The target is a DapH/DapD/GlmU-related protein from Streptococcus pneumoniae, or possibly one domain of it. The site considered here is made mostly of loops, and the binder is an antibody Fv with VH and VL chains.

Target sequence: MTIQHHVTLGIKNDDRIIIGENCFIGAYAFILGNVKIGANSKIGAGTIVLHDVPDGSTVVNPVELKALASEANVQ

Starting design: VH: QVQLVQSGAEVKKPGASVKVSCKVSGYSFNYLVFHWVRQAPGKGLEWMGGFFPRADKAIYAQKFQGRVTMTEDTSTDTAYMELSSLRSEDTAVYYCATLISGESETPGLDPWGQGTLVTVSS VL: QSVVTQPPSVSAAPGQKVTISCSGSSSNIGSYAVSWYQQLPGTAPKLLIYDNNKRPSGIPDRFSGSKSGTSATLGITGLQTGDEADYYCGTYDSSIDDDVFGGGTKLTVL

Co-folded model of the target and the binder:
Amino acid sequence: MTIQHHVTLGIKNDDRIIIGENCFIGAYAFILGNVKIGANSKIGAGTIVLHDVPDGSTVVNPVELKALASEANVQ
Amino acid sequence: QVQLVQSGAEVKKPGASVKVSCKVSGYSFNYLVFHWVRQAPGKGLEWMGGFFPRADKAIYAQKFQGRVTMTEDTSTDTAYMELSSLRSEDTAVYYCATLISGESETPGLDPWGQGTLVTVSS
Amino acid sequence: QSVVTQPPSVSAAPGQKVTISCSGSSSNIGSYAVSWYQQLPGTAPKLLIYDNNKRPSGIPDRFSGSKSGTSATLGITGLQTGDEADYYCGTYDSSIDDDVFGGGTKLTVL
Repeated sequence: MTIQHHVTLGIKNDDRIIIGENCFIGAYAFILGNVKIGANSKIGAGTIVLHDVPDGSTVVNPVELKALASEANVQ
Repeated sequence: QVQLVQSGAEVKKPGASVKVSCKVSGYSFNYLVFHWVRQAPGKGLEWMGGFFPRADKAIYAQKFQGRVTMTEDTSTDTAYMELSSLRSEDTAVYYCATLISGESETPGLDPWGQGTLVTVSS
Repeated sequence: QSVVTQPPSVSAAPGQKVTISCSGSSSNIGSYAVSWYQQLPGTAPKLLIYDNNKRPSGIPDRFSGSKSGTSATLGITGLQTGDEADYYCGTYDSSIDDDVFGGGTKLTVL
């Protein structure tokens, strides 16, 4: 398991975070809440994780988030 | 795409403070990680710190501990860097930048703001 | 800041190849990924390479990156006069808990 610099694991005292075998957590990532990160997963730098991650996943922030957030009034 | 637009140039006296703004468009502000980097005239790039709006958390470079504050205003999608107790050696261009979302391991900073010149003179 | 070092300048003729080095230690380049930035005169830096050897969209493949041990290298082939710029490496250094940049390398295309 590799955790890069400035990763935040939980905000609340009772947050339970479980990280499976051979996971990689990129720099500045945030893992918040009661979350299980499945084995062999990769969390990209700066990624915010709020829900369980299945085994063998690669997780990043939504690529199209700007379109959803800033252009919500445009088709 | 993502654009960072910074406030205009400033001239300050030694001992004063300066607050530089960085307004974001084209992405959800709370999903960005902001970095502040400065460059003195004719010199290289110097990292000042990082700010995480979603967690309201800042990490400051050792050199600037105690003099720098990084904040935000989510109602205007704007990040701020304030540097206090200014000295002549603080004369520099101040940049905001964000990290690339993706399969990166360590942040590559993209995009960058246009830079803000701060001149500290008596 | 000299935790990572770069040559102050390099030069080569148009069409040639140049490499720019970034030398560090086990607390930075030896342990953490390297990025490279181009700064054209009077402009903000622009990301060329991240995660040692990956190019963002829009960066041509004549820019390449590699890392071996505690050193990283930016390669530029097919040099153009528009490549005259300052080039910086960046990484994380665990000994001071800071992101750091190399001192920069001025590329002159003669």

Every structure described here, and every rise, fall or lack of change in binding, is a computational estimate rather than a measurement. Residues are numbered sequentially along each chain. Each round mutates the working design, the best so far, and is compared with it. The starting design has no reliable placement on the target.

In round 1, VH phenylalanine 52 to methionine with VH glutamate 105 to serine is predicted to be binding-neutral. VH Met52 rests against target Tyr28, while VH Ser105 meets target Phe24 and hydrogen-bonds to target Ala27, backbone to backbone. These contacts bring no clear advantage over the unplaced starting design, and neither mutation is kept.

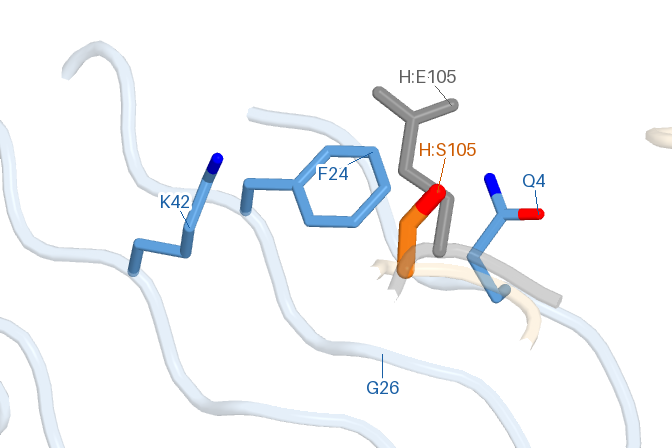
VH glutamate 105 to serine, with the old side chain gray, the new one orange, and target Gln4, Phe24, Gly26 and Lys42 blue. Each close-up shows one of several predicted models, with close polar atoms joined by dashes; the text follows the consensus of the predictions, so the two can differ.

If VH phenylalanine 52 to arginine is introduced, as in round 2, binding is expected to improve greatly. The Fv now has a defined placement, with VH Arg52 hydrogen-bonding to the target backbone at Tyr28 and Gly46 and lying against target Phe30 and Ile48. Arginine probably suits this spot because its long stem can cover nonpolar groups while its tip reaches backbone carbonyls. It enters the working design.

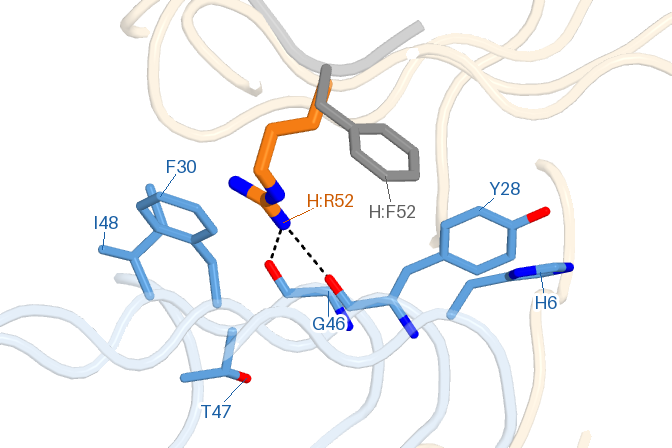
VH phenylalanine 52 to arginine, with target Tyr28, Phe30, Gly46 and Ile48.

For round 3, VH arginine 52 to alanine with VH leucine 99 to methionine, predicted binding is lower. VH Ala52 retains only the contact with target Phe30, which VH Lys57 now also reaches. VH Met99 keeps leucine's contact with target Tyr28 and adds target Ala45 and Gly46. Losing arginine's reach may outweigh these additions, although the two effects cannot be separated. Both mutations are dropped.

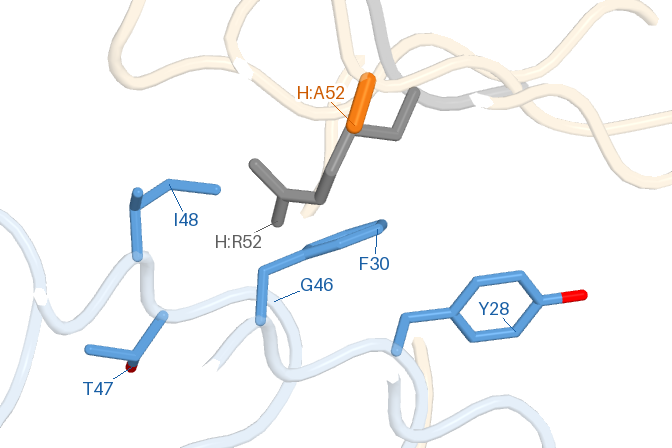
VH arginine 52 to alanine, with target Tyr28, Phe30, Gly46 and Ile48.

Round 4 evaluates VH tyrosine 27 to methionine with VL tyrosine 92 to aspartate, and the prediction is strongly unfavorable. VH Tyr27 lies against target Pro62 and Glu64 and hydrogen-bonds to the proline's backbone, while VL Tyr92 contacts target His5. Without these rings, the Fv cannot be placed reliably. Either loss could be responsible, and both tyrosines stay.

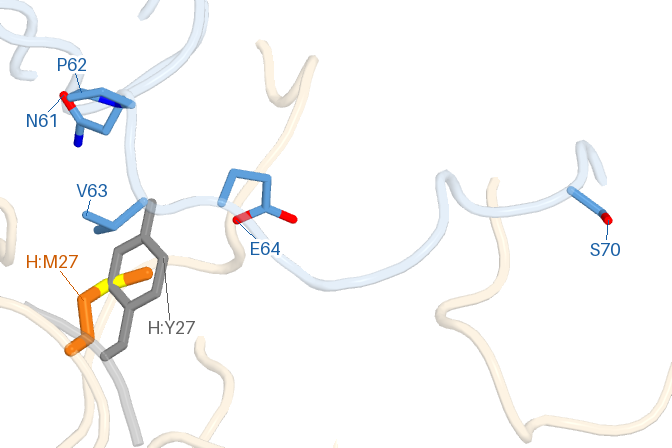
VH tyrosine 27 to methionine, near target Asn61, Pro62, Val63 and Glu64.

In round 5, VH tyrosine 31 to glutamate is a predicted loss for binding. The tyrosine covers target Ile48, Asn61 and Pro62, and its backbone hydrogen-bonds to that asparagine. The glutamate variant has no dependable binding geometry, plausibly because a carboxylate is a poor substitute for a ring on this partly nonpolar patch. It is discarded.

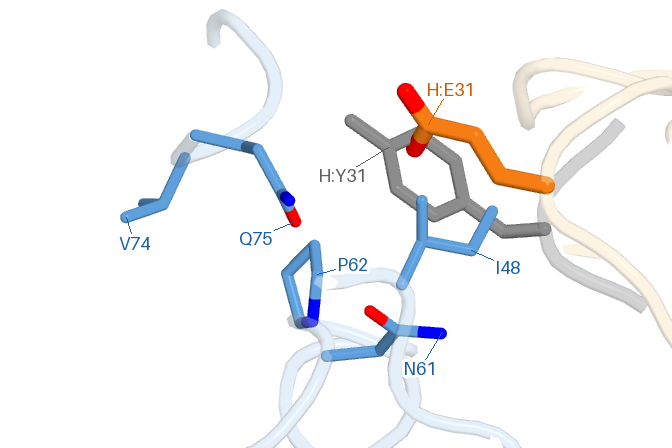
VH tyrosine 31 to glutamate, near target Ile48, Asn61 and Pro62.

If VH glutamate 103 to aspartate is introduced, as in round 6, binding is expected to weaken. VH Glu103 leans on target Thr58, whereas the variant's placement is uncertain. The charge is unchanged, so shorter reach may be the difficulty in this version of the Fv. Glutamate remains.

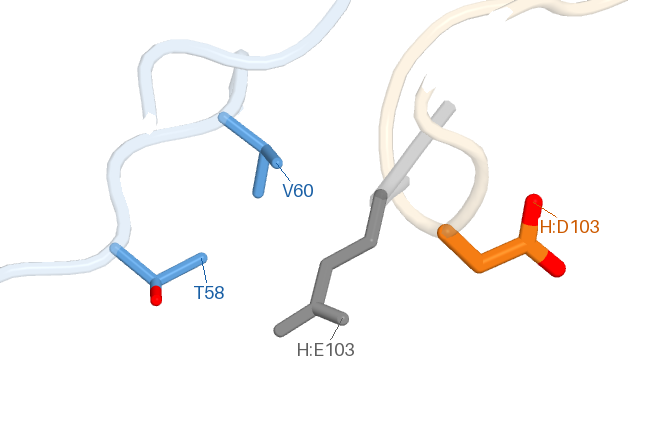
VH glutamate 103 to aspartate, beside target Thr58 and Val60.

For round 7, VH isoleucine 59 to asparagine with VH serine 104 to glycine, computed binding is higher. VH Asn59 preserves isoleucine's contact with target His6 and adds a hydrogen bond to it. VH Gly104 loses serine's backbone bond to target Ala45 and only grazes target Gly44 and Ala45. Also lost are the salt bridge from VH Glu105 to target Lys42 and the contacts of VH Pro107 and VL Asp99 with target Tyr28. A polar partner for histidine or a freer loop may help, but the contacts do not fully explain the gain. Both mutations are carried forward.

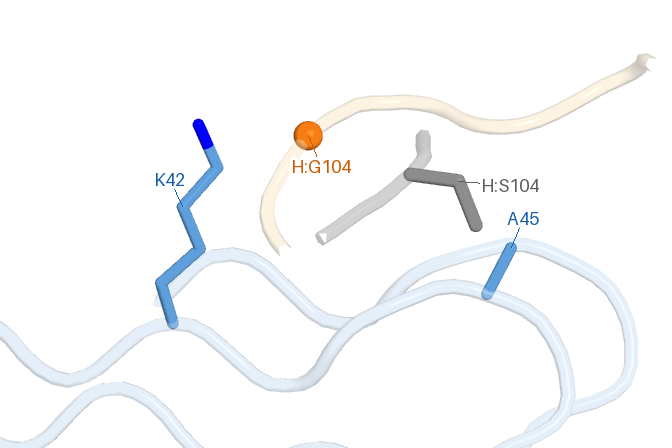
VH serine 104 to glycine, with target Lys42 and Ala45.

Round 8 tests VH leucine 32 to phenylalanine, and the computed verdict is strongly unfavorable. Neither side chain makes lasting contact with the target, yet the Fv shifts, and VH Ser101 gains a hydrogen bond to the backbone of target Asn61. The bulkier ring may act indirectly by disturbing CDR-H1, the loop that carries VH Tyr31. Leucine is retained.

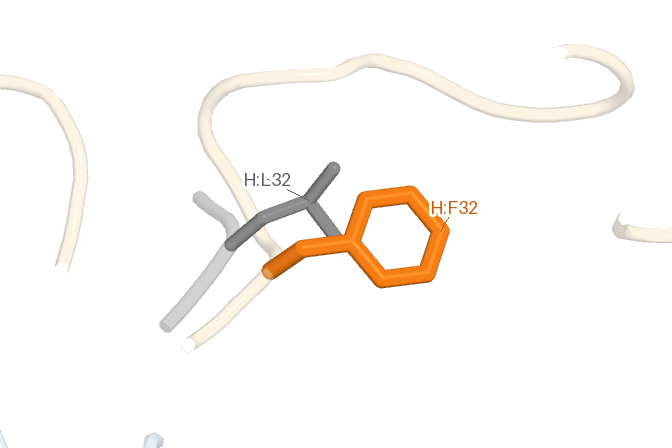
VH leucine 32 to phenylalanine, with no target residue near enough to show.

In round 9, VH tyrosine 31 to glutamate, now made in the updated working design, is a large predicted loss. The tyrosine still sits on target Ile48, Asn61 and Pro62, and replacing it again leaves the complex poorly defined. The repeat strengthens the inference that this patch prefers a ring to a negative charge, and tyrosine stays.

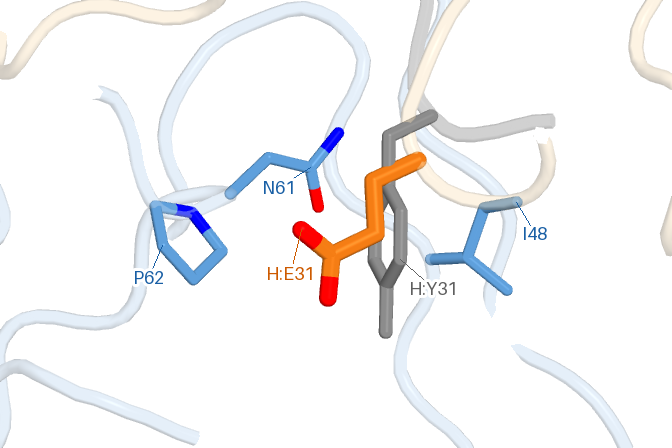
VH tyrosine 31 to glutamate, with target Ile48, Asn61 and Pro62.

If VH glycine 50 to alanine and VH proline 107 to glycine are introduced, as in round 10, binding is expected to improve. VH Ala50 settles against target Tyr28, which glycine only brushes. VH Gly107 lightly touches target Ala45, whereas proline has no persistent contact. Elsewhere, VH Arg54 reaches target Phe30 and VH Thr106 meets target His5 and Ala27, although VH Asn59 loses its hydrogen bond. The added methyl may fill a gap, and glycine may let CDR-H3 relax. Both join the working design.

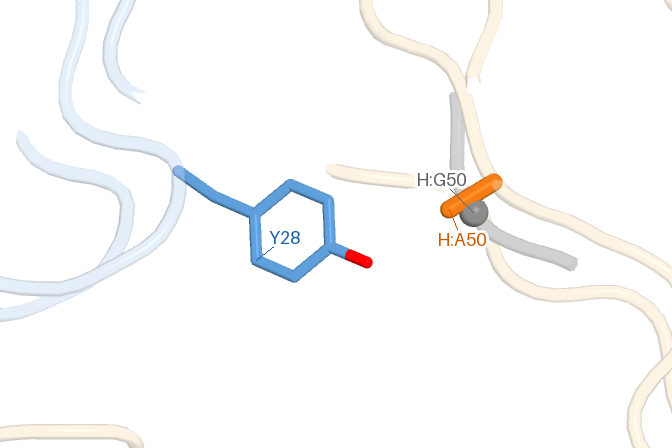
VH glycine 50 to alanine, beside target Tyr28.

For round 11, VH asparagine 59 to glutamine with VL aspartate 99 to leucine, predicted binding is much lower. In the working design, VH Asn59 contacts target His6, and VL Asp99 once again hydrogen-bonds to target Tyr28. The variant has no trustworthy placement. Leucine's side chain cannot make that bond and glutamine may crowd the histidine, so either could contribute. Neither is kept.

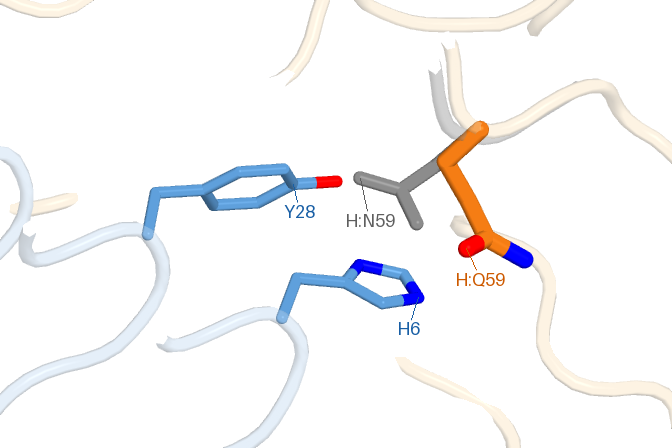
VH asparagine 59 to glutamine, overlaid on the working design's placement, with target His6 and Tyr28.

Round 12 evaluates VH arginine 52 to leucine with VH glutamate 103 to aspartate, and the prediction is neutral. VH Leu52 still meets target Phe30 but lacks arginine's hydrogen bonds and its contact with target Ile48. VH Asp103 keeps a backbone hydrogen bond to target Lys42 but leaves target Thr58. New contacts may compensate: VH Tyr27 with target Leu65, VH Arg54 with target Ile48, and VH Ala55 with target Phe30. Neither original side chain therefore seems indispensable in this setting, but the working design is unchanged.

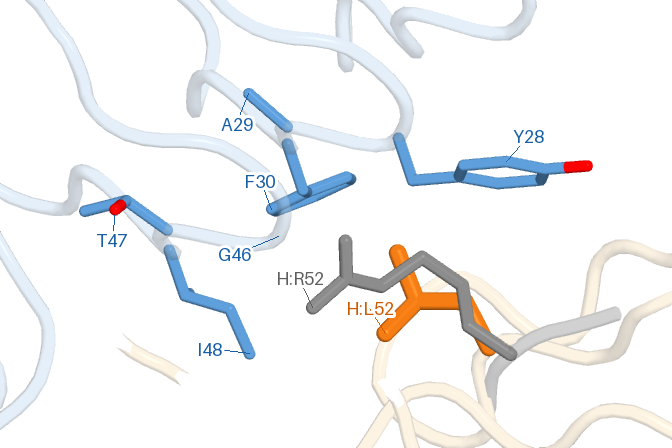
VH arginine 52 to leucine, with target Tyr28, Phe30, Gly46 and Ile48.

In round 13, VH arginine 54 to tyrosine is modelled as binding-neutral. The ring keeps arginine's contact with target Phe30 and extends to target Ile48 and Leu50. VH Ala55 also reaches target Phe30, but VH Arg52 loses target Ile48, so the new packing may largely replace the old. The mutation is not adopted.

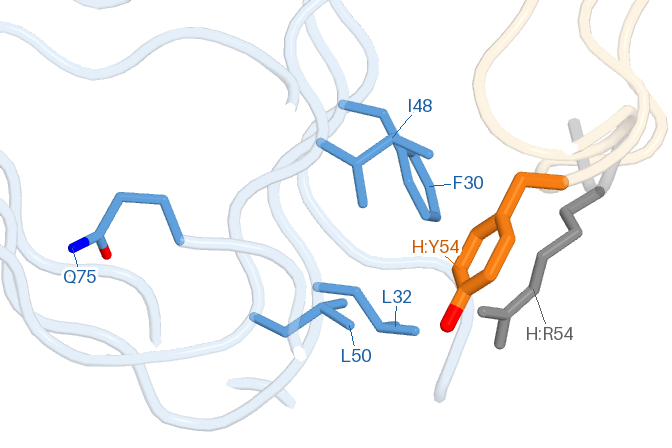
VH arginine 54 to tyrosine, near target Phe30, Ile48 and Leu50.

If VH histidine 35 to threonine and VH serine 101 to asparagine are introduced, as in round 14, binding is expected to stay about the same. The smaller VH Thr35 gives up histidine's contact with target Tyr28. VH Asn101 presses against target Asn61, which serine only skims, and hydrogen-bonds to its backbone. The effects may cancel, and both mutations are set aside.

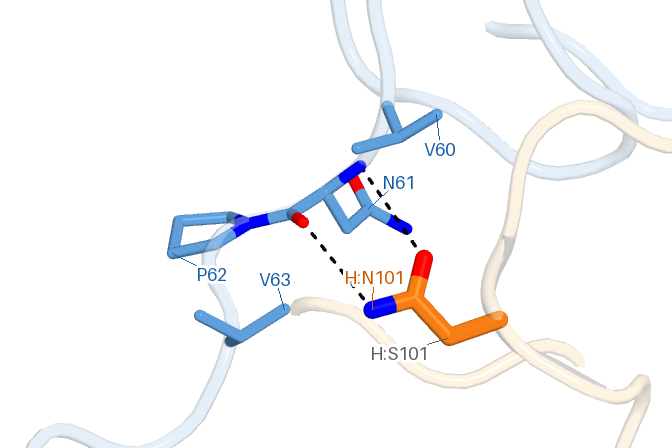
VH serine 101 to asparagine, along target Val60, Asn61, Pro62 and Val63.

For round 15, VL aspartate 99 to glutamate, predicted binding is higher. Aspartate hydrogen-bonds to target Tyr28, whereas glutamate bonds to target His5 as well. The extra methylene probably brings the carboxylate within reach of both partners. The mutation is kept.

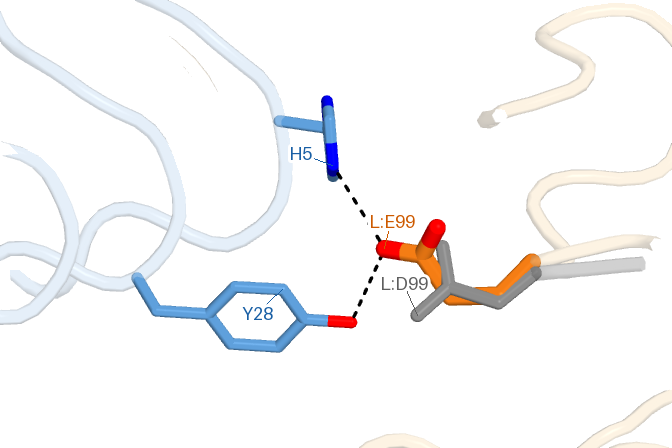
VL aspartate 99 to glutamate, with target His5 and Tyr28.

The resulting design is the best overall, combining VH Ala50, Arg52, Asn59, Gly104 and Gly107 with VL Glu99. It is predicted to bind far better than the start, and its interface is modelled with confidence.

Final design: VH: QVQLVQSGAEVKKPGASVKVSCKVSGYSFNYLVFHWVRQAPGKGLEWMGAFRPRADKANYAQKFQGRVTMTEDTSTDTAYMELSSLRSEDTAVYYCATLISGEGETGGLDPWGQGTLVTVSS VL: QSVVTQPPSVSAAPGQKVTISCSGSSSNIGSYAVSWYQQLPGTAPKLLIYDNNKRPSGIPDRFSGSKSGTSATLGITGLQTGDEADYYCGTYDSSIDDEVFGGGTKLTVL

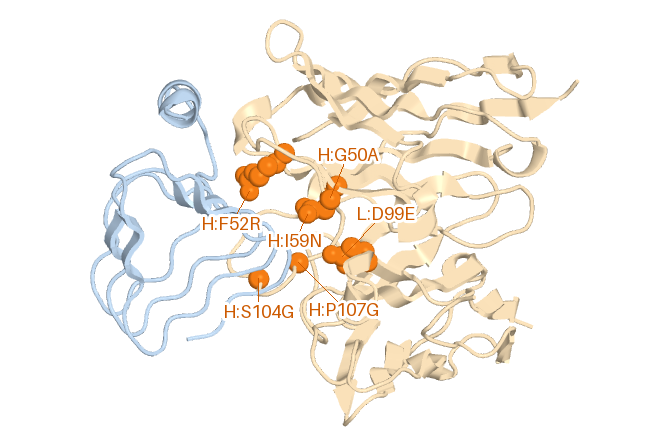
The whole final complex, with the target pale blue, the binder pale orange, and side chains that differ from the start as orange spheres.

The predictions favor a binder that surrounds target Tyr28, using a small nonpolar side chain at VH 50 alongside VH Val33, His35 and Leu99, with a long acidic one at VL 99 that also reaches target His5. Target Phe30 and Ile48 suit arginine at VH 52, although leucine appears tolerable when neighbors share the packing. The stretch around target Pro62 favors tyrosine at VH 31 and possibly VH 27, while VL Tyr92, VL Asp97 and VH Asn59 engage target His5 or His6. CDR-H3 bonds through its backbone to target Ala27, Lys42 and Ala45, and its glycines at VH 104 and 107 are each favored as part of a pair. The predictions argue against glutamate at VH 31 and a bulky ring at VH 32. Less certainly, because these mutations come in pairs, they also discourage alanine at VH 52, removing the tyrosines at VH 27 and VL 92, and a nonpolar side chain at VL 99.